# Nanobody design against a bacterial DUF982 domain-containing protein

The target, a bacterial DUF982 domain-containing protein: MPPKYPNIPVQLTGHDSNAFMILGLCQRAAKDAGLSQQEIDAFYQEATSGDHDHLIQTAIRWFSCE

The starting nanobody, numbered sequentially rather than by an antibody scheme: QVQLQESGGGLVQPGGSLRLSCAASGSISSISQIGWYRQTPGNQRELVATITSKGIPEYADSLKGRFTISRENAENTVYLQMNSLKPEDTAIYYCKYESFDSDYDRYDYWGQGTQVTVSS

The predicted pose of the binder on its target:
Amino acid sequence: MPPKYPNIPVQLTGHDSNAFMILGLCQRAAKDAGLSQQEIDAFYQEATSGDHDHLIQTAIRWFSCE
Amino acid sequence: QVQLQESGGGLVQPGGSLRLSCAASGSISSISQIGWYRQTPGNQRELVATITSKGIPEYADSLKGRFTISRENAENTVYLQMNSLKPEDTAIYYCKYESFDSDYDRYDYWGQGTQVTVSS
Repeated sequence: MPPKYPNIPVQLTGHDSNAFMILGLCQRAAKDAGLSQQEIDAFYQEATSGDHDHLIQTAIRWFSCE
Repeated sequence: QVQLQESGGGLVQPGGSLRLSCAASGSISSISQIGWYRQTPGNQRELVATITSKGIPEYADSLKGRFTISRENAENTVYLQMNSLKPEDTAIYYCKYESFDSDYDRYDYWGQGTQVTVSS
């Protein structure tokens, strides 16, 4: 299934894959791509609504993660 | 700005326990984590454990099971419980605050360090 924003790449390899880094990299990529703060907040709320696996799956569902 | 207050270090016998604390105050970001690092003479600082603002911990592989990181949700205070201490755990332990600000720029702050000595 393609991500919600397939044109927004987020590089997770080469960084620590902890929740802090994933959240920061994803939100920065979204802001740089011009998403509204409302969309960025929606990502944050969804990503932090579960455990670490849920956070990773949310990032993959929203963005083109590597 | 963020200020870090470390405490809890000291001298302990092998097999003993210590609990380090790191209180962060100031402009605390929702996208942040606090970690503990340690440094022995002649070596670089090595990661011990981190915990995110949402309470998600991660540990260095070699220390998993003996050390536990936790946080008090309302106070931005992070604890490192160190059990079954060995002489090789002797080091200066540093608290580090890492964050992305409202423009998603990185800001990091280090504490001054607290000495842990494990010796009979």

Every structure and outcome described here is a computed prediction, not an experimental measurement.

## CDR1 and CDR3 beside the target's Phe20

Gln33Asn + Arg106Ile is predicted to render the binder far more potent than the starting design. In CDR1, the shorter Asn33 keeps the glutamine's contact with the target's Phe20. In CDR3, Ile106 reaches the target's Met21 as well as Phe20, plausibly suiting these nonpolar groups better than a charged arginine. Elsewhere, the binder's Ile31 gains contact with the target's Tyr44, Ile56 meets Thr48, and Lys54 forms a hydrogen bond to Gln45. This variant cannot divide the credit between its substitutions. Both are kept, and it becomes the reference, the design on which further variants are built and judged.

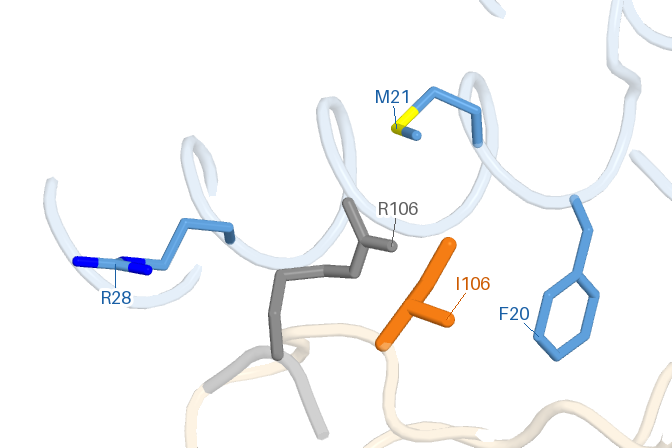
Arg106Ile beside the target's Phe20, Met21 and Arg28, with the old side chain gray, the new one orange and target residues blue. Each close-up shows one of several predicted models, with close polar atoms joined by dashes; the discussion ignores those that don't recur across predictions.

Asn33Glu, in the binder's CDR1, greatly weakens predicted binding. Glutamate still touches the target's Phe20 and adds a hydrogen bond to Asn18, but the binder's Glu58 loses the target's Ala19, and Tyr104 loses Ile40. The longer side chain may disturb the wider fit by more than a hydrogen bond can repay. Asn33 stays.

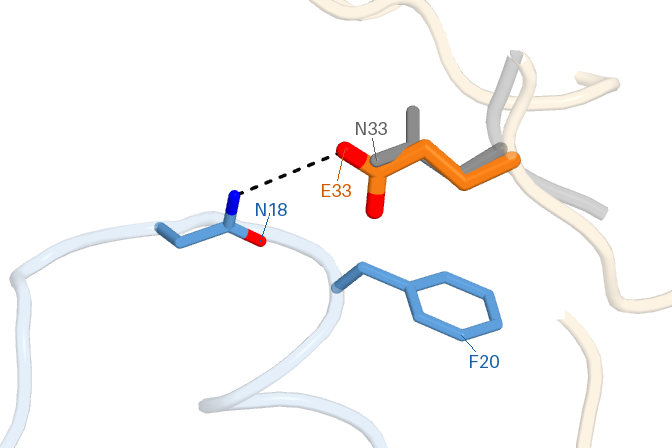
Asn33Glu with the target's Asn18 and Phe20.

According to the structural model, Asn33Leu + Ser102Trp sharply decreases binding. In the reference, Asn33 lies against the target's Phe20, and CDR3's Ser102 makes a backbone hydrogen bond to the target's Lys31. The variant cannot be placed reliably, so its contacts are unknown. Either larger, more hydrophobic side chain could be responsible, and neither is kept.

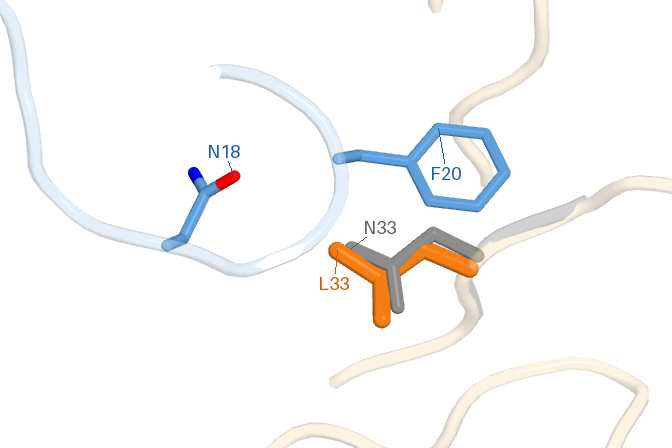
Asn33Leu near the target's Asn18 and Phe20.

## The binder's Ile31, Ile56 and Tyr104

The Ile56Gln + Tyr104Gln variant's predicted binding falls far below that of the reference, and it is dropped. CDR2's Ile56 normally rests against the target's Thr48 and His52. CDR3's Tyr104 spreads across the target's Gln27, Arg28, Lys31 and Ile40 and hydrogen-bonds to Gln37. The glutamines yield no dependable binding arrangement. Both give up nonpolar surface, a plausible cost, though their effects cannot be separated.

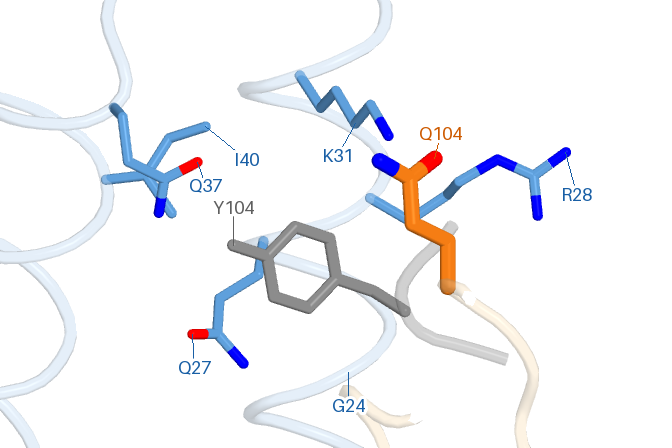
Tyr104Gln laid onto the reference's pose, among the target's Gln27, Arg28, Lys31, Gln37 and Ile40.

With Ile31Val + Ile56Tyr applied, binding is expected to be much reduced. CDR1's Ile31 spans the target's Phe20 and Tyr44, and valine offers less reach. Tyrosine puts a large ring where Ile56 meets the target's Thr48 and His52. A gap at one site or crowding at the other is conceivable, but the modelled complex is too uncertain to say. Both isoleucines remain.

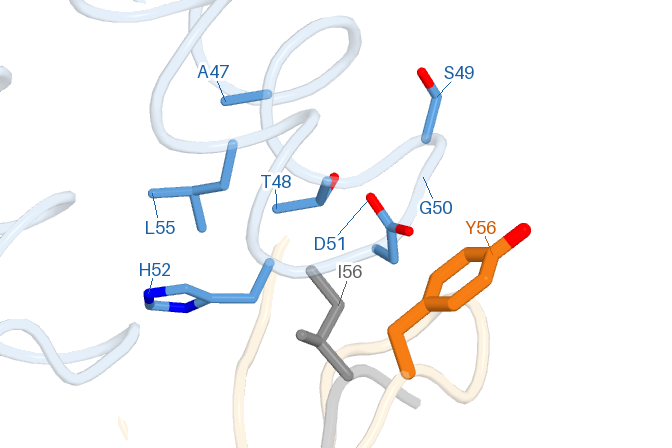
Ile56Tyr near the target's Thr48, Asp51, His52 and Leu55.

Ile31Phe is predicted to render the binder much less potent. Where isoleucine touches both of the target's rings, Phe20 and Tyr44, phenylalanine keeps only Tyr44. The binder's Tyr104 also loses the target's Ile40. Aromatic neighbors do not necessarily call for an aromatic partner: this site seems to select for shape as well as hydrophobicity. The reference stands.

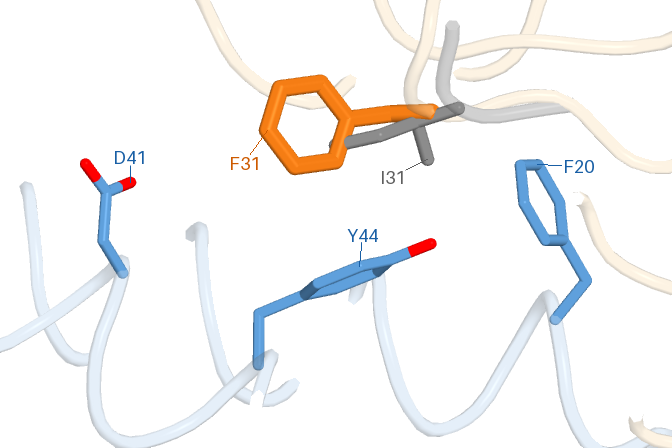
Ile31Phe with the target's Phe20, Asp41 and Tyr44.

Ile56Leu + Ser102Arg, spanning the binder's CDR2 and CDR3, strongly weakens computed binding and is set aside. Leu56 contacts the target's Asp51 in place of Thr48 and His52, while Arg102 preserves the backbone hydrogen bond to the target's Lys31. Leucine's different branching may spoil the fit, or arginine's positive charge may be unwelcome near that lysine. The pair does not distinguish these explanations.

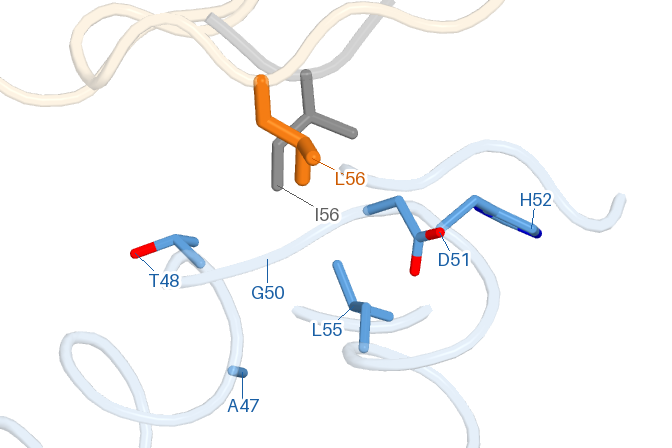
Ile56Leu near the target's Thr48, Asp51 and His52.

In the structural model, Tyr104Glu greatly decreases binding. An acid might seem a good partner for the target's Arg28 and Lys31, yet the variant has no trustworthy placement. Those long side chains also have hydrocarbon stems, against which a ring can lie. Glutamate probably cannot replace the tyrosine's broad contact with them and with Gln27 and Ile40, so Tyr104 stays.

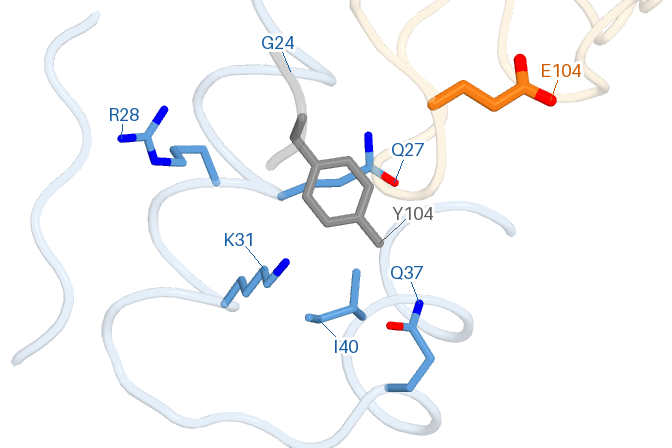
Tyr104Glu laid onto the reference's pose, near the target's Gln27, Arg28, Lys31, Gln37 and Ile40.

The Ile31Tyr + Tyr104Leu variant is predicted to underperform the reference by a wide margin and is discarded. Its position on the target is unresolved. Tyr31 puts a ring beside the target's Phe20 and Tyr44, where phenylalanine has already fared poorly. Leu104 is hydrophobic but lacks both the flat face of tyrosine and a hydroxyl to offer the target's Gln37. Either substitution could account for the loss.

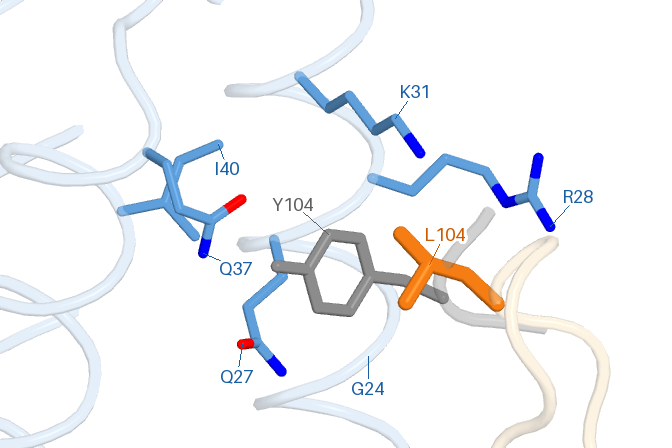
Tyr104Leu among the target's Gln27, Arg28, Lys31, Gln37 and Ile40.

## CDR3 facing the target's Arg28 and Lys31

With Asp103Tyr applied, predicted binding is greatly reduced. The binder's Asp103 forms a salt bridge with the target's Lys31, which a neutral tyrosine cannot reproduce. No credible complex emerges to show what the ring does instead. Loss of the charge pair is a likely contributor, though bulk may also matter. The aspartate is retained.

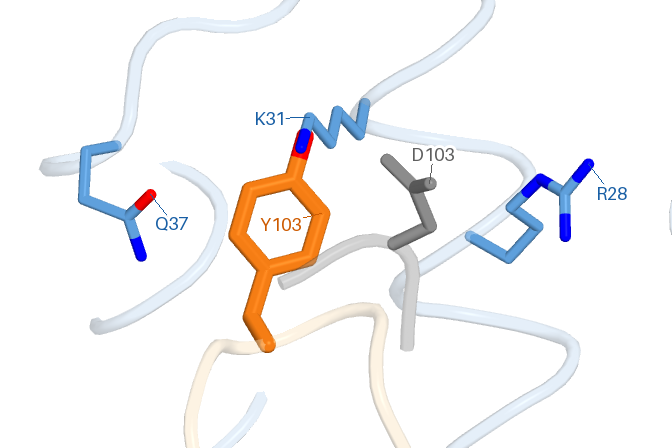
Asp103Tyr laid onto the reference's pose, beside the target's Arg28, Lys31 and Gln37.

Asp103Gly + Asp105Leu is expected to render the binder far less potent. The salt bridges from Asp103 to the target's Lys31 and from Asp105 to its Arg28 both disappear. Gly103 only grazes those basic residues, Leu105 scarcely reaches Arg28, and the binder's Ser102 loses its backbone hydrogen bond to Lys31. The acids appear to hold this stretch of loop against the target, although Asp105's own share is not isolated. Both stay.

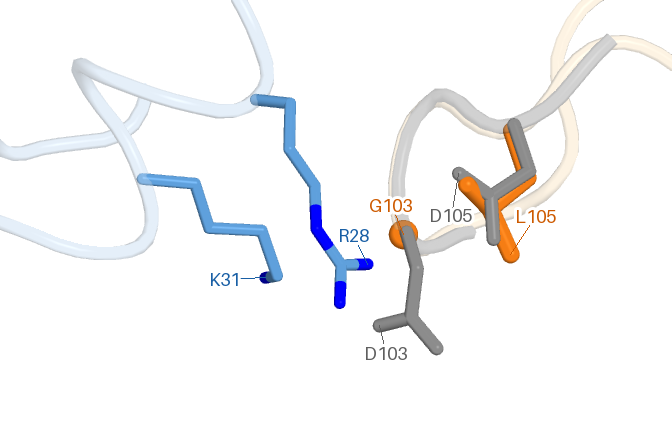
Asp103Gly + Asp105Leu opposite the target's Arg28 and Lys31.

Tyr104Asp, between those two acids in the binder, severely weakens modelled binding and is not adopted. As with glutamate, no reliable arrangement replaces the tyrosine's contacts across the target's Gln27 to Ile40 patch. Every replacement tried here removes the ring, and every variant carrying one fares much worse. The patch seems to need a broad surface at this position more than it needs further negative charge.

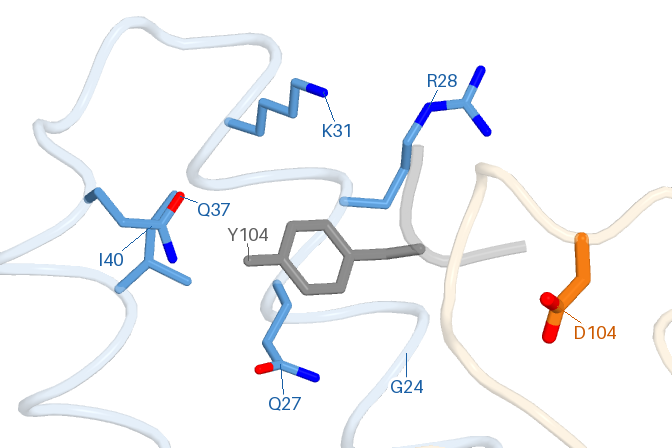
Tyr104Asp laid onto the reference's pose, near the target's Gln27, Arg28, Lys31, Gln37 and Ile40.

## Around the target's Ala19 and Phe20

According to the structural model, Asn33Gln, which restores the starting residue, greatly decreases binding. Both amides touch the target's Phe20, and the differences lie elsewhere. The binder's Ser30 gains a backbone hydrogen bond to the target's Tyr44, and Ile56 meets Ala19. However, Ile31 loses Phe20, Ile56 loses Thr48, and Lys54 loses its hydrogen bond to Gln45.

Because Ile106 is still present, this variant shows that Asn33 matters in its own right. One extra methylene apparently shifts how the binder sits, consistent with the poor result for the similarly long glutamate. Asn33 is kept.

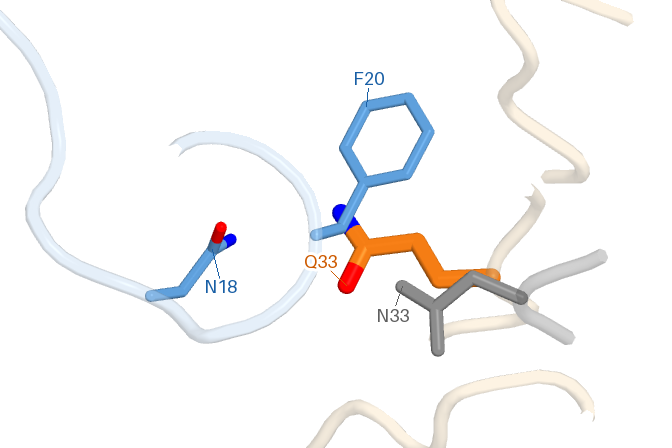
Asn33Gln with the target's Asn18 and Phe20.

The Thr52Ile variant's predicted binding outperforms the reference. In that reference, CDR2's Thr52 makes only marginal contact with the target's Phe20, whereas isoleucine settles against both Ala19 and Phe20. It keeps threonine's branching near the backbone but trades the hydroxyl for a longer nonpolar arm, which probably fills this hydrophobic spot better. Although the binder's Glu58 loses contact with the target's His52, this variant becomes the reference.

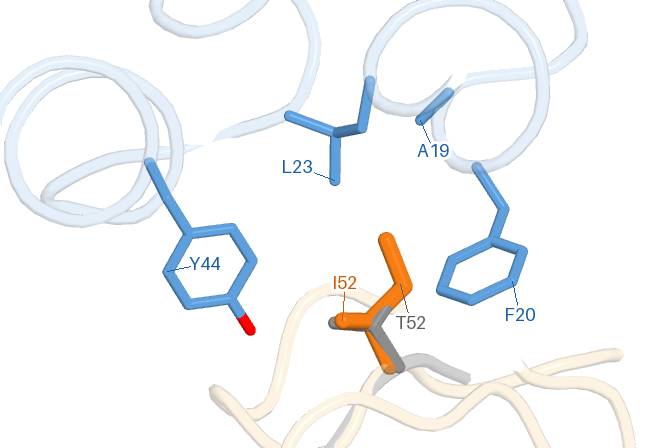
Thr52Ile beside the target's Ala19, Phe20, Leu23 and Tyr44.

With Ser99Pro applied, binding is expected to be sharply reduced. CDR3's Ser99 only brushes the target's Phe20, so lost contact hardly explains the result, and the variant cannot be positioned with confidence. Proline restricts the backbone and removes its amide hydrogen. It may therefore distort the loop between the binder's Glu98 and Phe100, both of which touch Phe20. Serine stays.

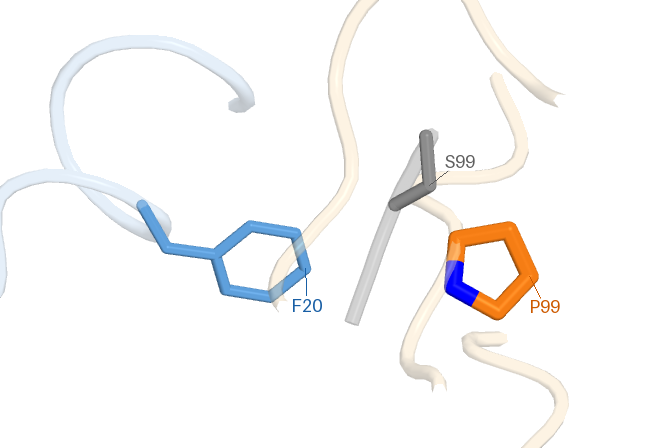
Ser99Pro near the target's Phe20.

Ser32Asn + Pro57Thr is predicted to render the binder more potent. Position 32 in CDR1 has only slight contact with the target's Phe20 before and after, and position 57 in CDR2 has no consistent target contact in either form. Their own contacts thus do not explain the gain. Nearby, the binder's Ile56 reaches the target's Leu55, and Glu58 regains His52. Removing the proline between them may let CDR2 settle differently, but neither substitution is tested alone. Both enter the reference.

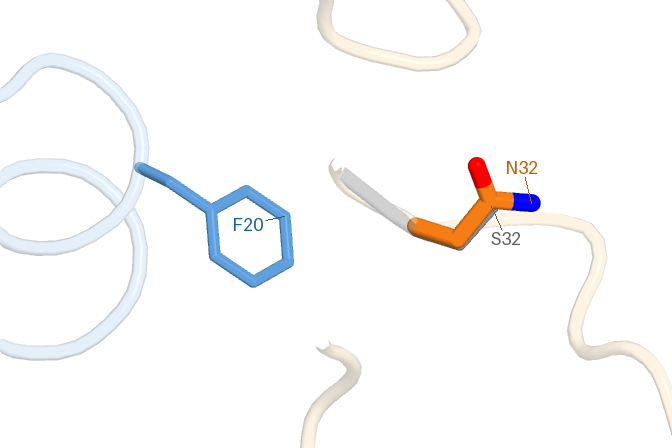
Ser32Asn near the target's Phe20.

## The target's Tyr44 and its neighbors

Ile31Leu, in the binder's CDR1, weakens predicted binding, though the loss is more moderate than phenylalanine's was. Leucine touches the target's Phe20 and Tyr44 just as isoleucine does, so the contacts alone give no reason. Moving the branch point away from the backbone may make the fit between the rings less snug. Ile31 remains.

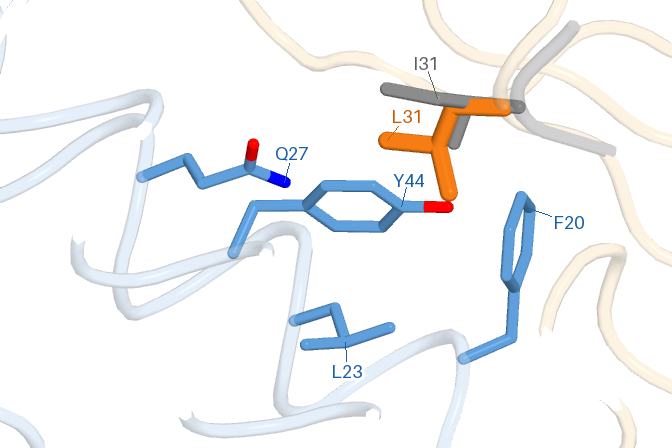
Ile31Leu with the target's Phe20, Leu23, Gln27 and Tyr44.

In the structural model, Lys54Leu + Ile106Val greatly decreases binding. CDR2's Lys54 lies along the target's Tyr44 and Thr48 and hydrogen-bonds to Gln45, while Leu54 has no lasting contact with the target. Val106 keeps the target's Phe20 but loses Met21. Both substitutions shorten a side chain and give up contacts, so either may contribute. Neither is carried forward.

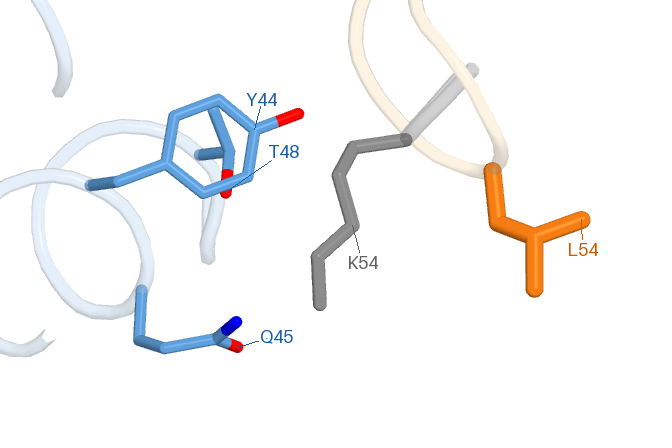
Lys54Leu near the target's Tyr44, Gln45 and Thr48.

## The complete interface

The best design overall carries Ser32Asn + Gln33Asn + Thr52Ile + Pro57Thr + Arg106Ile. It is predicted to bind far better than the starting nanobody, and its interface is modelled with confidence.

Its sequence: QVQLQESGGGLVQPGGSLRLSCAASGSISSINNIGWYRQTPGNQRELVATIISKGITEYADSLKGRFTISRENAENTVYLQMNSLKPEDTAIYYCKYESFDSDYDIYDYWGQGTQVTVSS

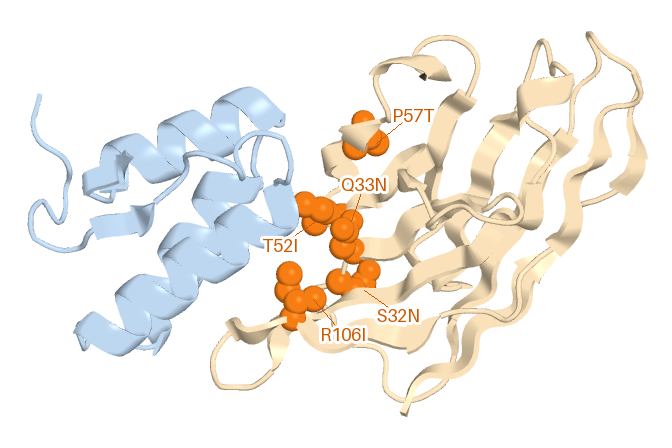
The whole final complex, with the target pale blue, the binder pale orange and the side chains that differ from the start as orange spheres.

## What this target wants from a binder

The predictions favor a close, largely nonpolar fit around the target's Phe20. The binder's Ile31 spans Phe20 and Tyr44, Ile52 covers Ala19 and Phe20, and Ile106 reaches Phe20 and Met21, though its benefit is never isolated. Position 33 does best with a short amide, asparagine. The binder's Glu98 and Phe100 also touch Phe20 but are never varied.

At the target's Arg28 and Lys31, the predictions favor an aromatic ring flanked by acids. Tyr104 supplies a broad surface and a hydrogen bond to Gln37, while Asp103 and Asp105 pair with the positive charges.

In CDR2, the favored design keeps a long side chain with a polar tip, Lys54, along the target's Tyr44, Gln45 and Thr48. It also keeps the branched Ile56 against Thr48, Asp51, His52 and Leu55. The evidence for both comes from paired substitutions, as does that for Asn32 and Thr57. The binder's Glu58, also unvaried, hydrogen-bonds to the target's His52 and the backbone of Ala19.

The predictions argue against longer side chains at binder position 33, a ring or even leucine at 31, proline at 99, trading the ring at 104 for an acid, and stripping CDR3 of the charges that face the target's Arg28 and Lys31.